The starting design was a 67-residue minibinder with three helices, set against a mostly helical patch of its target, spermidine/spermine N1-acetyl transferase 2 (predicted, isoform CRA_b, from Boreoeutheria).

Target sequence: MASTRIREAKESDCGDIMRMIRELAEFEKLSHQVKISEEGSRPSPPPSAFFVIPPISVALRADGFGENPFFHCLVAEIIPAPGEPQGSLVVGYGLYYFIYSTWTGRNIYLEDIYVMPKYRGQGIGTKIIKKVAEVALRKGCSQFRLAVLNWNKKAVNLYKFLGAQDLTESEGWLSFRFEGEAMRELAGC

Starting design: SSSSSGSGGSEAEDRRKEREALALFRQLKRTGDQAAVDLVLNAIEYAEDPNDYDDIMALIRRALAAQ

The two are predicted to dock like this:
């Protein structure tokens, strides 16, 4: 019987992680496209397979596997049954980093969680979330935080059943971002 | 769930069902039956209609009755 293991990513996993990052981004984009198309337009054809590697892959090794990483990554791995000729297969990941609250101290923040569609429904996503929680406790974190798009009702439900609170609903927080020209202007650039 | 415009009858019912499902699930967790808990979590993760709490609650109630 094949089994699933959640482990810390190694630098050799960057190819699989980068592929899965692109798959997650496409899932999020396609879901937005479908909503827009319900308002009266046909979906655009998929873009050409001309692209080789997204620009963000350049930073993945340096920012995740250097001396002072900006993030940490877990991978979900299918381990073949004894005697099977295939090696292990990476089928999911969880990417997280540490943040700080002056009220609660160390927190862990889950930036990405993804399981390949073929392997969904096997509890792999929950195993990743549980492993992040284990890391959080080991590092002395008091909270495990994340953000989820409101249309992703499956993920929203899973987090609530696992015990998460929706802070927008319960505490009224809004999320804001400065970027591009607005951010440069603030900095005097 | 959508929070636009004050037409909240269906939204209010969905929130009530959600709260009820969560309460039942906490009761299931207190039994210590991790296999049943994992089954419910898999059903949530794989749900065809993530807003249909009736099916989830039925699953939880069956698991509680088996205790």
């Amino acid at each position: 019987m094949a089994s699933t293991r959640i482990r810390e990513a190694k630098e050799s996993d960057c190819g699989d992680i980068m592929r899965m990052i692109r798959e997650l981004a496409e899932f999020e984009k396609l879901s937005h496209q479908v909503k827009i198309s319900e308002e009266g337009s046909r979906p655009s054809p998929p873009p050409s397979a001309f692209f080789v590697i997204p620009p963000i892959s350049v930073a993945l090794r340096a920012d995740g596997f250097g001396e002072n990483p900006f993030f940490h990554c877990l991978v979900a791995e299918i381990i073949p049954a004894p005697g099977e000729p295939q090696g292990s297969l990476v089928v999911g990941y969880g990417l997280y980093y540490f943040i700080y609250s002056t009220w609660t101290g160390r927190n862990i923040y889950l930036e990405d969680i993804y399981v390949m569609p073929k392997y969904r429904g096997q509890g792999i996503g929950t195993k990743i979330i549980k492993k992040v929680a284990e890391v959080a406790l080991r590092k002395g974190c008091s909270q495990f935080r994340l953000a989820v798009l409101n249309w992703n009702k499956k993920a929203v439900n899973l987090y609530k059943f696992l015990g998460a609170q929706d802070l927008t609903e319960s505490e009224g927080w809004l999320s804001f971002r400065f970027e591009g020209e607005a951010m440069r202007e603030l900095a005097g650039c | 769930s959508s929070s636009s415009s004050g037409s909240g009858g269906s939204e209010a019912e969905d929130r009530r069902k959600e709260r009820e499902a969560l309460a039942l699930f906490r009761q299931l967790k207190r039994t210590g039956d991790q296999a049943a808990v994992d089954l419910v979590l898999n059903a949530i993760e794989y749900a065809e209609d993530p807003n249909d709490y009736d099916d989830i609650m039925a699953l939880i109630r069956r698991a509680l009755a088996a205790q």

All structures and binding effects described here were computed, not measured.

The interface centred on the target's Phe161, which was surrounded by the binder's Ala21, Leu22 and Phe25 from helix 1, Ile44 from helix 2 and Ile56 from helix 3. Nearby, the binder's Leu41 lay against the target's Leu158 and Leu162. Salt bridges joined binder Glu18 to target Lys160 and binder Asp38 to target Lys130, while the binder's loop after helix 2 ran past the target's Lys153, Lys154 and Asn157. Each round of mutation was made on the best design so far, called the baseline, and compared with it.

Round 1 tried L39E in helix 2, where the binder's Leu39 had no lasting contact with the target. The modelled interface after L39E was plausibly about as stable as before, and the mutation was not kept. Glu39 did not engage the target either, which probably explains why a charge was tolerated. Elsewhere, the binder's Glu45 came to rest against target Leu158, with no evident benefit.

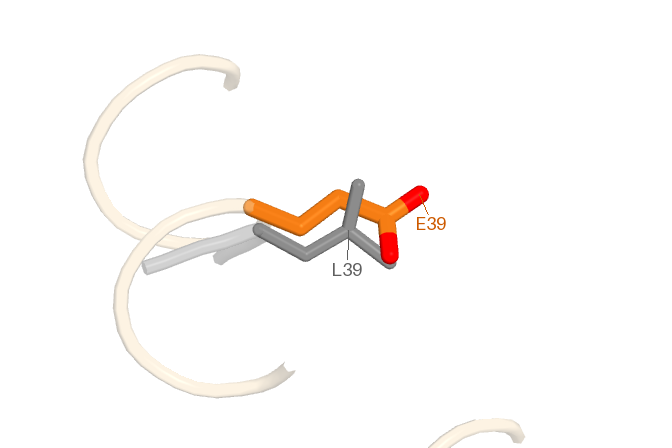
L39E, with the old side chain in gray and the new one in orange; target residues, blue in close-ups, are too distant to appear here. Dashes in these pictures mark polar contacts in a single prediction; the text goes by what most predictions agree on, which may be fewer bonds.

Round 2 tried E18R in helix 1, reversing the charge of the residue that paired with the target's Lys160. Should the binder carry E18R, the prediction ran, its affinity would fall steeply, so Glu18 stayed. The mutant could not be placed reliably on the target, leaving no new contacts to inspect. A likely cause was that an attraction to the lysine had become a repulsion.

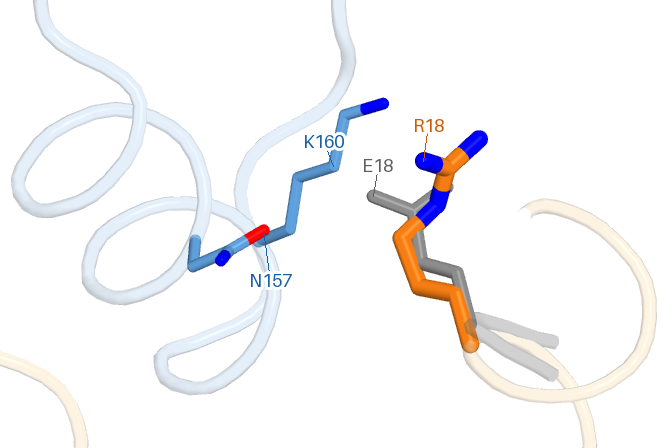
E18R beside the target's Asn157 and Lys160.

Round 3 combined F25V in helix 1 with Q34F in helix 2. The binder's Phe25 had rested on target Phe161, while Gln34 only grazed target Lys130. The pair left the design a weaker binder in the prediction and was dropped. Val25 still touched Phe161, and Phe34 found no stable partner. The binder's Leu41 and Tyr53 gained contact with Phe161, and Tyr53 stopped packing against target Asn157. Valine is short and a poor helix former, so it may have filled the space badly, but neither mutation was tested alone.

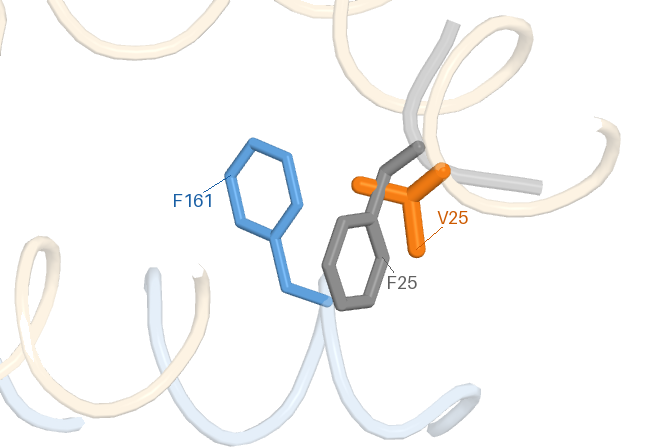
F25V beside the target's Phe161.

Round 4 concerned the binder's Ile44, which lay in helix 2 against the target's Asn157 and Phe161. The mutation was I44Y. Relative to the baseline, predicted affinity was greatly lowered, and isoleucine was retained. No trustworthy bound arrangement emerged. A large ring bearing a polar hydroxyl probably could not fit into such a central position.

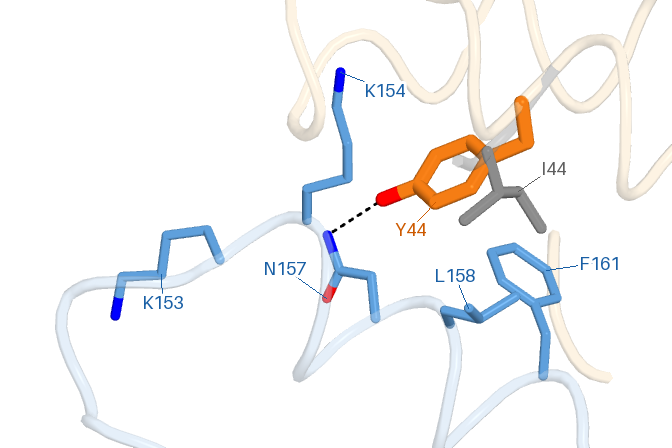
I44Y with the target's Lys153, Lys154, Asn157, Leu158 and Phe161.

Round 5 tried A47Q in the loop, where the backbone of the binder's Ala47 hydrogen-bonded to target Lys154. Compared with the baseline, A47Q produced roughly equivalent predicted binding and was set aside. Gln47 preserved the bond, as might be expected of a main-chain interaction, and its side chain added no contact. Further away, the binder's Ala21 lost touch with target Phe161.

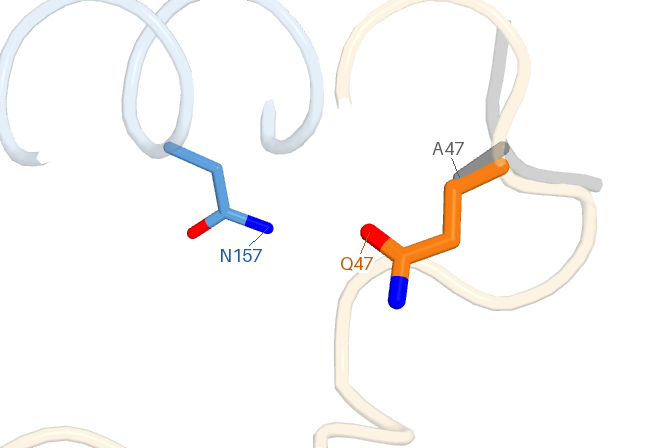
A47Q beside the target's Asn157.

Round 6 tried Y46R at the end of helix 2, where the binder's Tyr46 leaned on Gly121 in a target loop. The modelled interface after Y46R was plausibly more stable, and this design became the baseline. Arg46 still lay against Gly121 and now hydrogen-bonded to its backbone. The binder's neighbouring Glu45 also gained packing and a hydrogen bond there. Arginine offers a long stem for packing and a tip that can donate to exposed carbonyls, a combination that seemed to suit this loop.

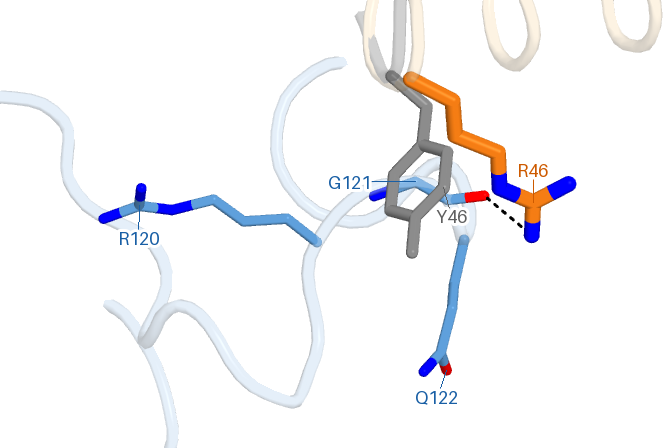
Y46R with the target's Arg120, Gly121 and Gln122.

Round 7 tried Y53F in helix 3. The binder's Tyr53 had both touched and hydrogen-bonded to target Asn157. With the binder carrying Y53F, its affinity was expected to rise, and the mutation was carried forward. Phe53 gave up the hydrogen bond, stayed against Asn157 and also reached target Phe161. Removing the hydroxyl may have let the ring settle into the nonpolar cluster. A hydrogen bond can be worth little when its partners must shed water to form it.

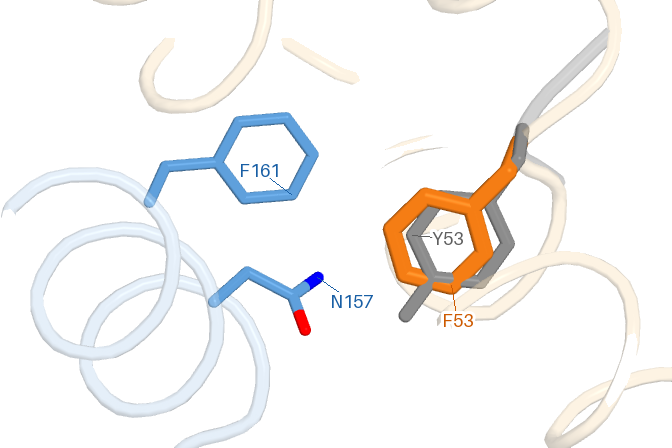
Y53F with the target's Asn157 and Phe161.

Round 8 paired F25M with A47Q. The binder's Phe25 had been lying on target Phe161, and the backbone of Ala47 was bonded to target Lys154. Together the mutations left the design a stronger predicted binder, and both entered the baseline. Met25 held on to Phe161, while Gln47 kept the backbone bond and added a hydrogen bond to target Asn157. The binder's Ala21 and Leu41 gained contact with Phe161, and its Lys29 bonded to the backbone of target Leu162. In exchange, Leu41 no longer packed against target Leu158, nor Glu45 against target Gly121.

Flexible methionine may have let its neighbours close around Phe161 in a way that phenylalanine did not, while offering more reach than valine. However, A47Q had been neutral only on an earlier baseline, where it lacked the Asn157 bond, so the credit belonged to the pair.

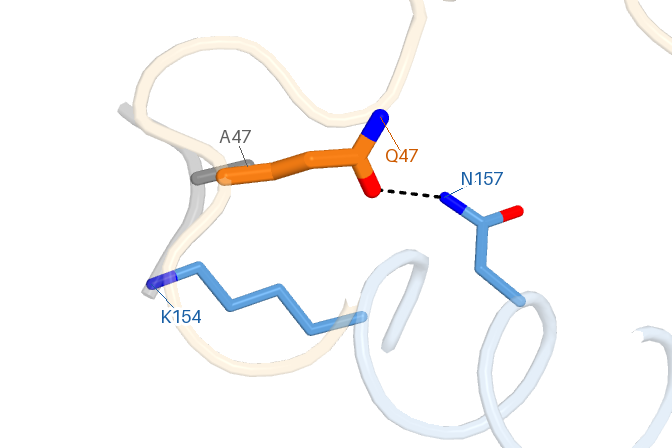
A47Q with the target's Lys154 and Asn157.

Round 9 combined A43E in helix 2 with A63L in helix 3. Neither alanine was in regular contact with the target. Relative to the baseline, the computed affinity of this binder was lowered, and the pair was discarded. Neither new side chain engaged the target, but the hydrogen bond between binder Gln47 and target Asn157 disappeared, suggesting an indirect effect on the loop.

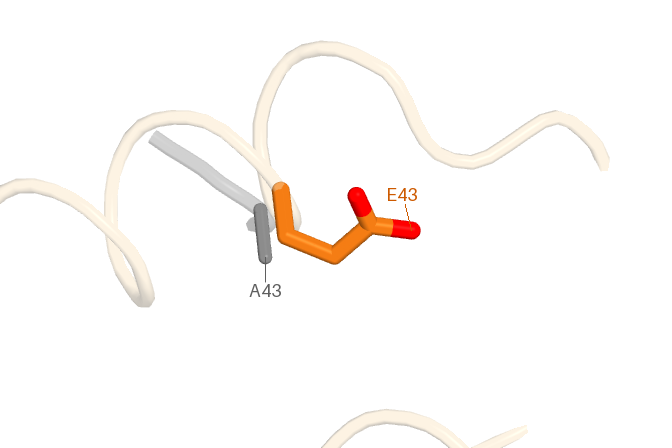
A43E, with no target residue near enough to be drawn.

Round 10 tried A63L alone, again replacing an alanine that lay away from the interface. It produced predicted binding about equivalent to the baseline's and was not adopted. Leu63 remained clear of the target. This pointed to A43E, alone or in combination with A63L, as the source of the previous loss. A glutamate next to the binder's Ile44 may have disturbed helix 2 and the loop that follows it.

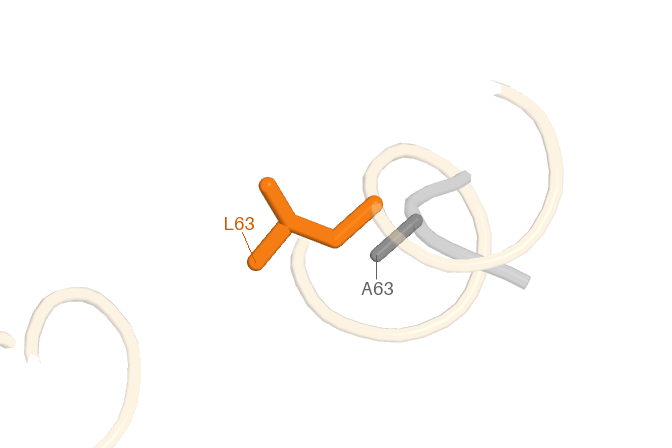
A63L, with no target residue within drawing range.

Round 11 tried Q34E in helix 2, where the binder's Gln34 just brushed target Lys130. The computed interface afterwards was plausibly as stable as before, and the baseline stood. Glu34 formed no persistent contact, although the binder's Leu41 regained target Leu158. Having an opposite charge nearby was apparently not enough to establish a salt bridge.

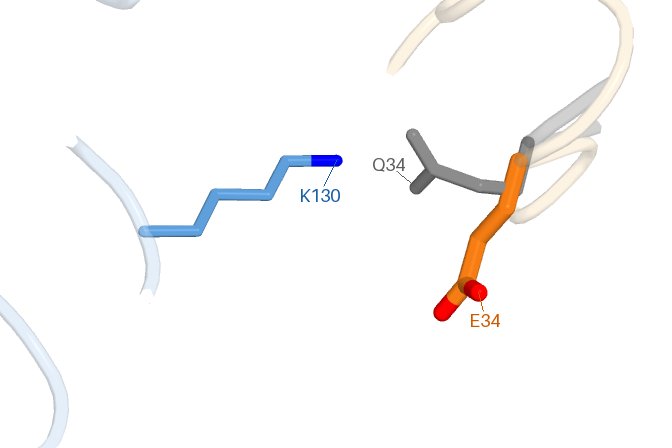
Q34E beside the target's Lys130.

Round 12 made K17H and R30A in helix 1, replacing basic residues that had no sustained contact with the target. Should the binder carry both, its affinity was predicted to hold roughly steady, and neither was kept. His17 and Ala30 also stayed off the interface, so the lost charges probably mattered little to it.

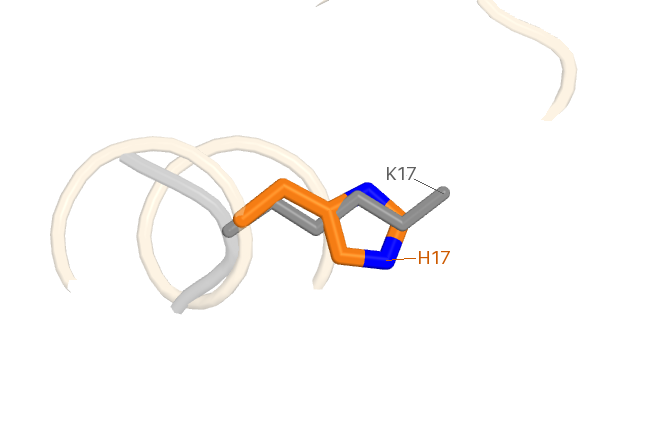
K17H, with no target residue close enough to show.

Round 13 tried L22Q in helix 1, where the binder's Leu22 sat against the target's Lys160 and Phe161. L22Q left the design a weaker binder by prediction, so leucine remained. Gln22 touched the same residues, and the contacts alone did not explain the loss. Presumably a polar amide was a poorer match for an aromatic ring and the hydrocarbon stem of a lysine.

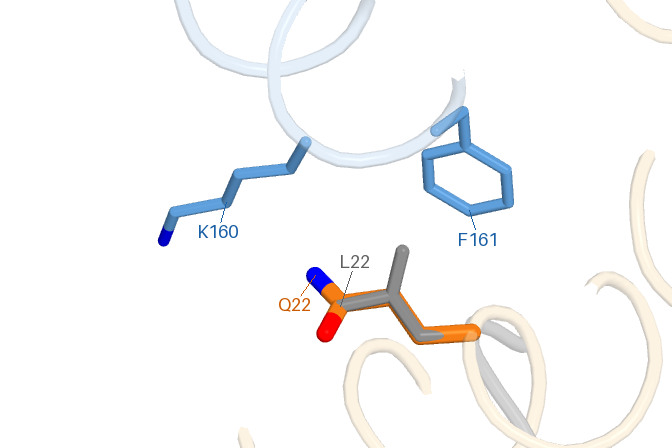
L22Q with the target's Lys160 and Phe161.

Round 14 took R30A by itself, at a helix 1 position where arginine had no regular target partner. Relative to the baseline, predicted affinity was neither appreciably raised nor lowered, and Arg30 stayed. Ala30 had no partner either, consistent with this side chain contributing little to the interface.

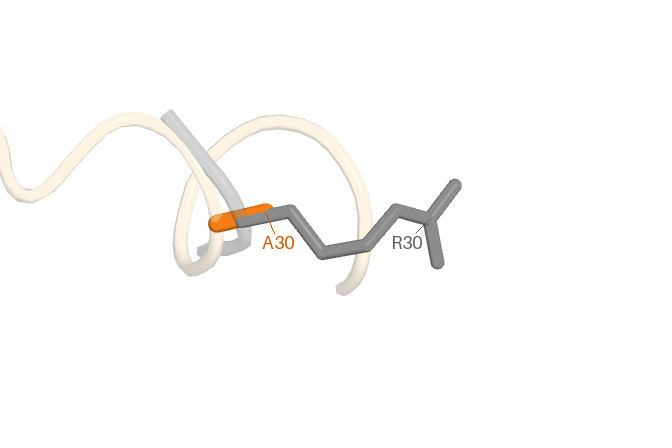
R30A, with no target residue near enough to appear.

Round 15 tried P50G in the loop. The binder's Pro50 had rested on target Lys153 while its backbone hydrogen-bonded to target Asn157. Compared with the baseline, P50G produced far looser predicted binding and was rejected. Gly50 kept the backbone bond but lost the Lys153 contact, and renewed packing of binder Leu41 against target Leu158 did not compensate. Exchanging the most constrained residue for the most flexible probably loosened the loop as well as removing contact surface.

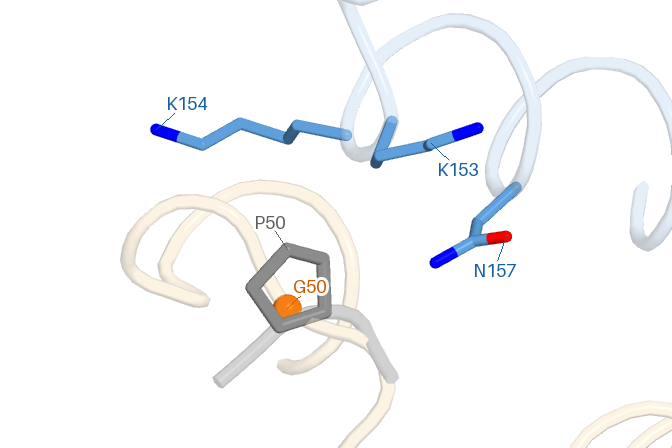
P50G with the target's Lys153, Lys154 and Asn157.

The best design overall was the one from round 8, carrying F25M, Y46R, A47Q and Y53F. Its predicted binding was far better than that of the starting design, and its interface was modelled with confidence.

Final design: SSSSSGSGGSEAEDRRKEREALALMRQLKRTGDQAAVDLVLNAIERQEDPNDFDDIMALIRRALAAQ

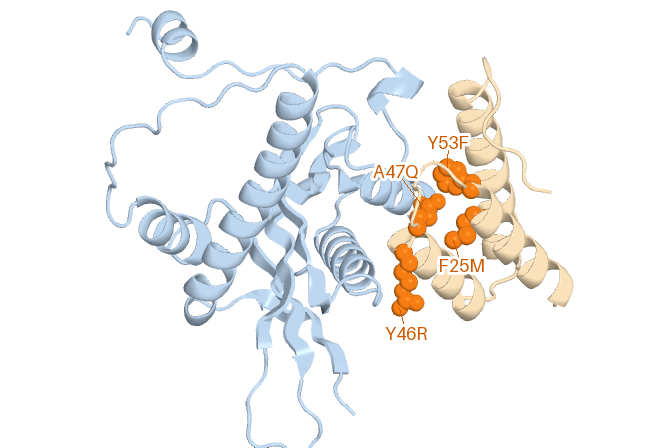
The whole final complex, with the target in pale blue, the binder in pale orange and the side chains that differ from the start as orange spheres.

Taken together, the predictions favored a close-fitting nonpolar enclosure for the target's Phe161, built from the binder's Ala21, Leu22, Met25, Leu41, Ile44, Phe53 and Ile56. Position 22 did better with a hydrophobic side chain, position 44 with a compact aliphatic one, and position 53 with a ring lacking the hydroxyl. Methionine at 25 was favored in company with Gln47, which bonded to the target's Lys154 and Asn157.

Around this core, the predictions favored an acidic binder residue at 18 facing target Lys160, an arginine at 46 to reach the backbone of target Gly121, and a proline at 50 against target Lys153. The final model also linked binder Asp38 to target Lys130, binder Glu45 to target Gly123 and Thr126, and binder Lys29 to the target backbone at Phe161 and Leu162, though those binder positions were never varied.

The changes to avoid most, by prediction, were a positive charge at binder position 18, a bulky ring at 44 and glycine at 50, followed by a polar residue at 22, the F25V and Q34F pair, and probably glutamate at 43. The mutations tried at 17, 30, 39 and 63, away from the interface, offered no predicted gain.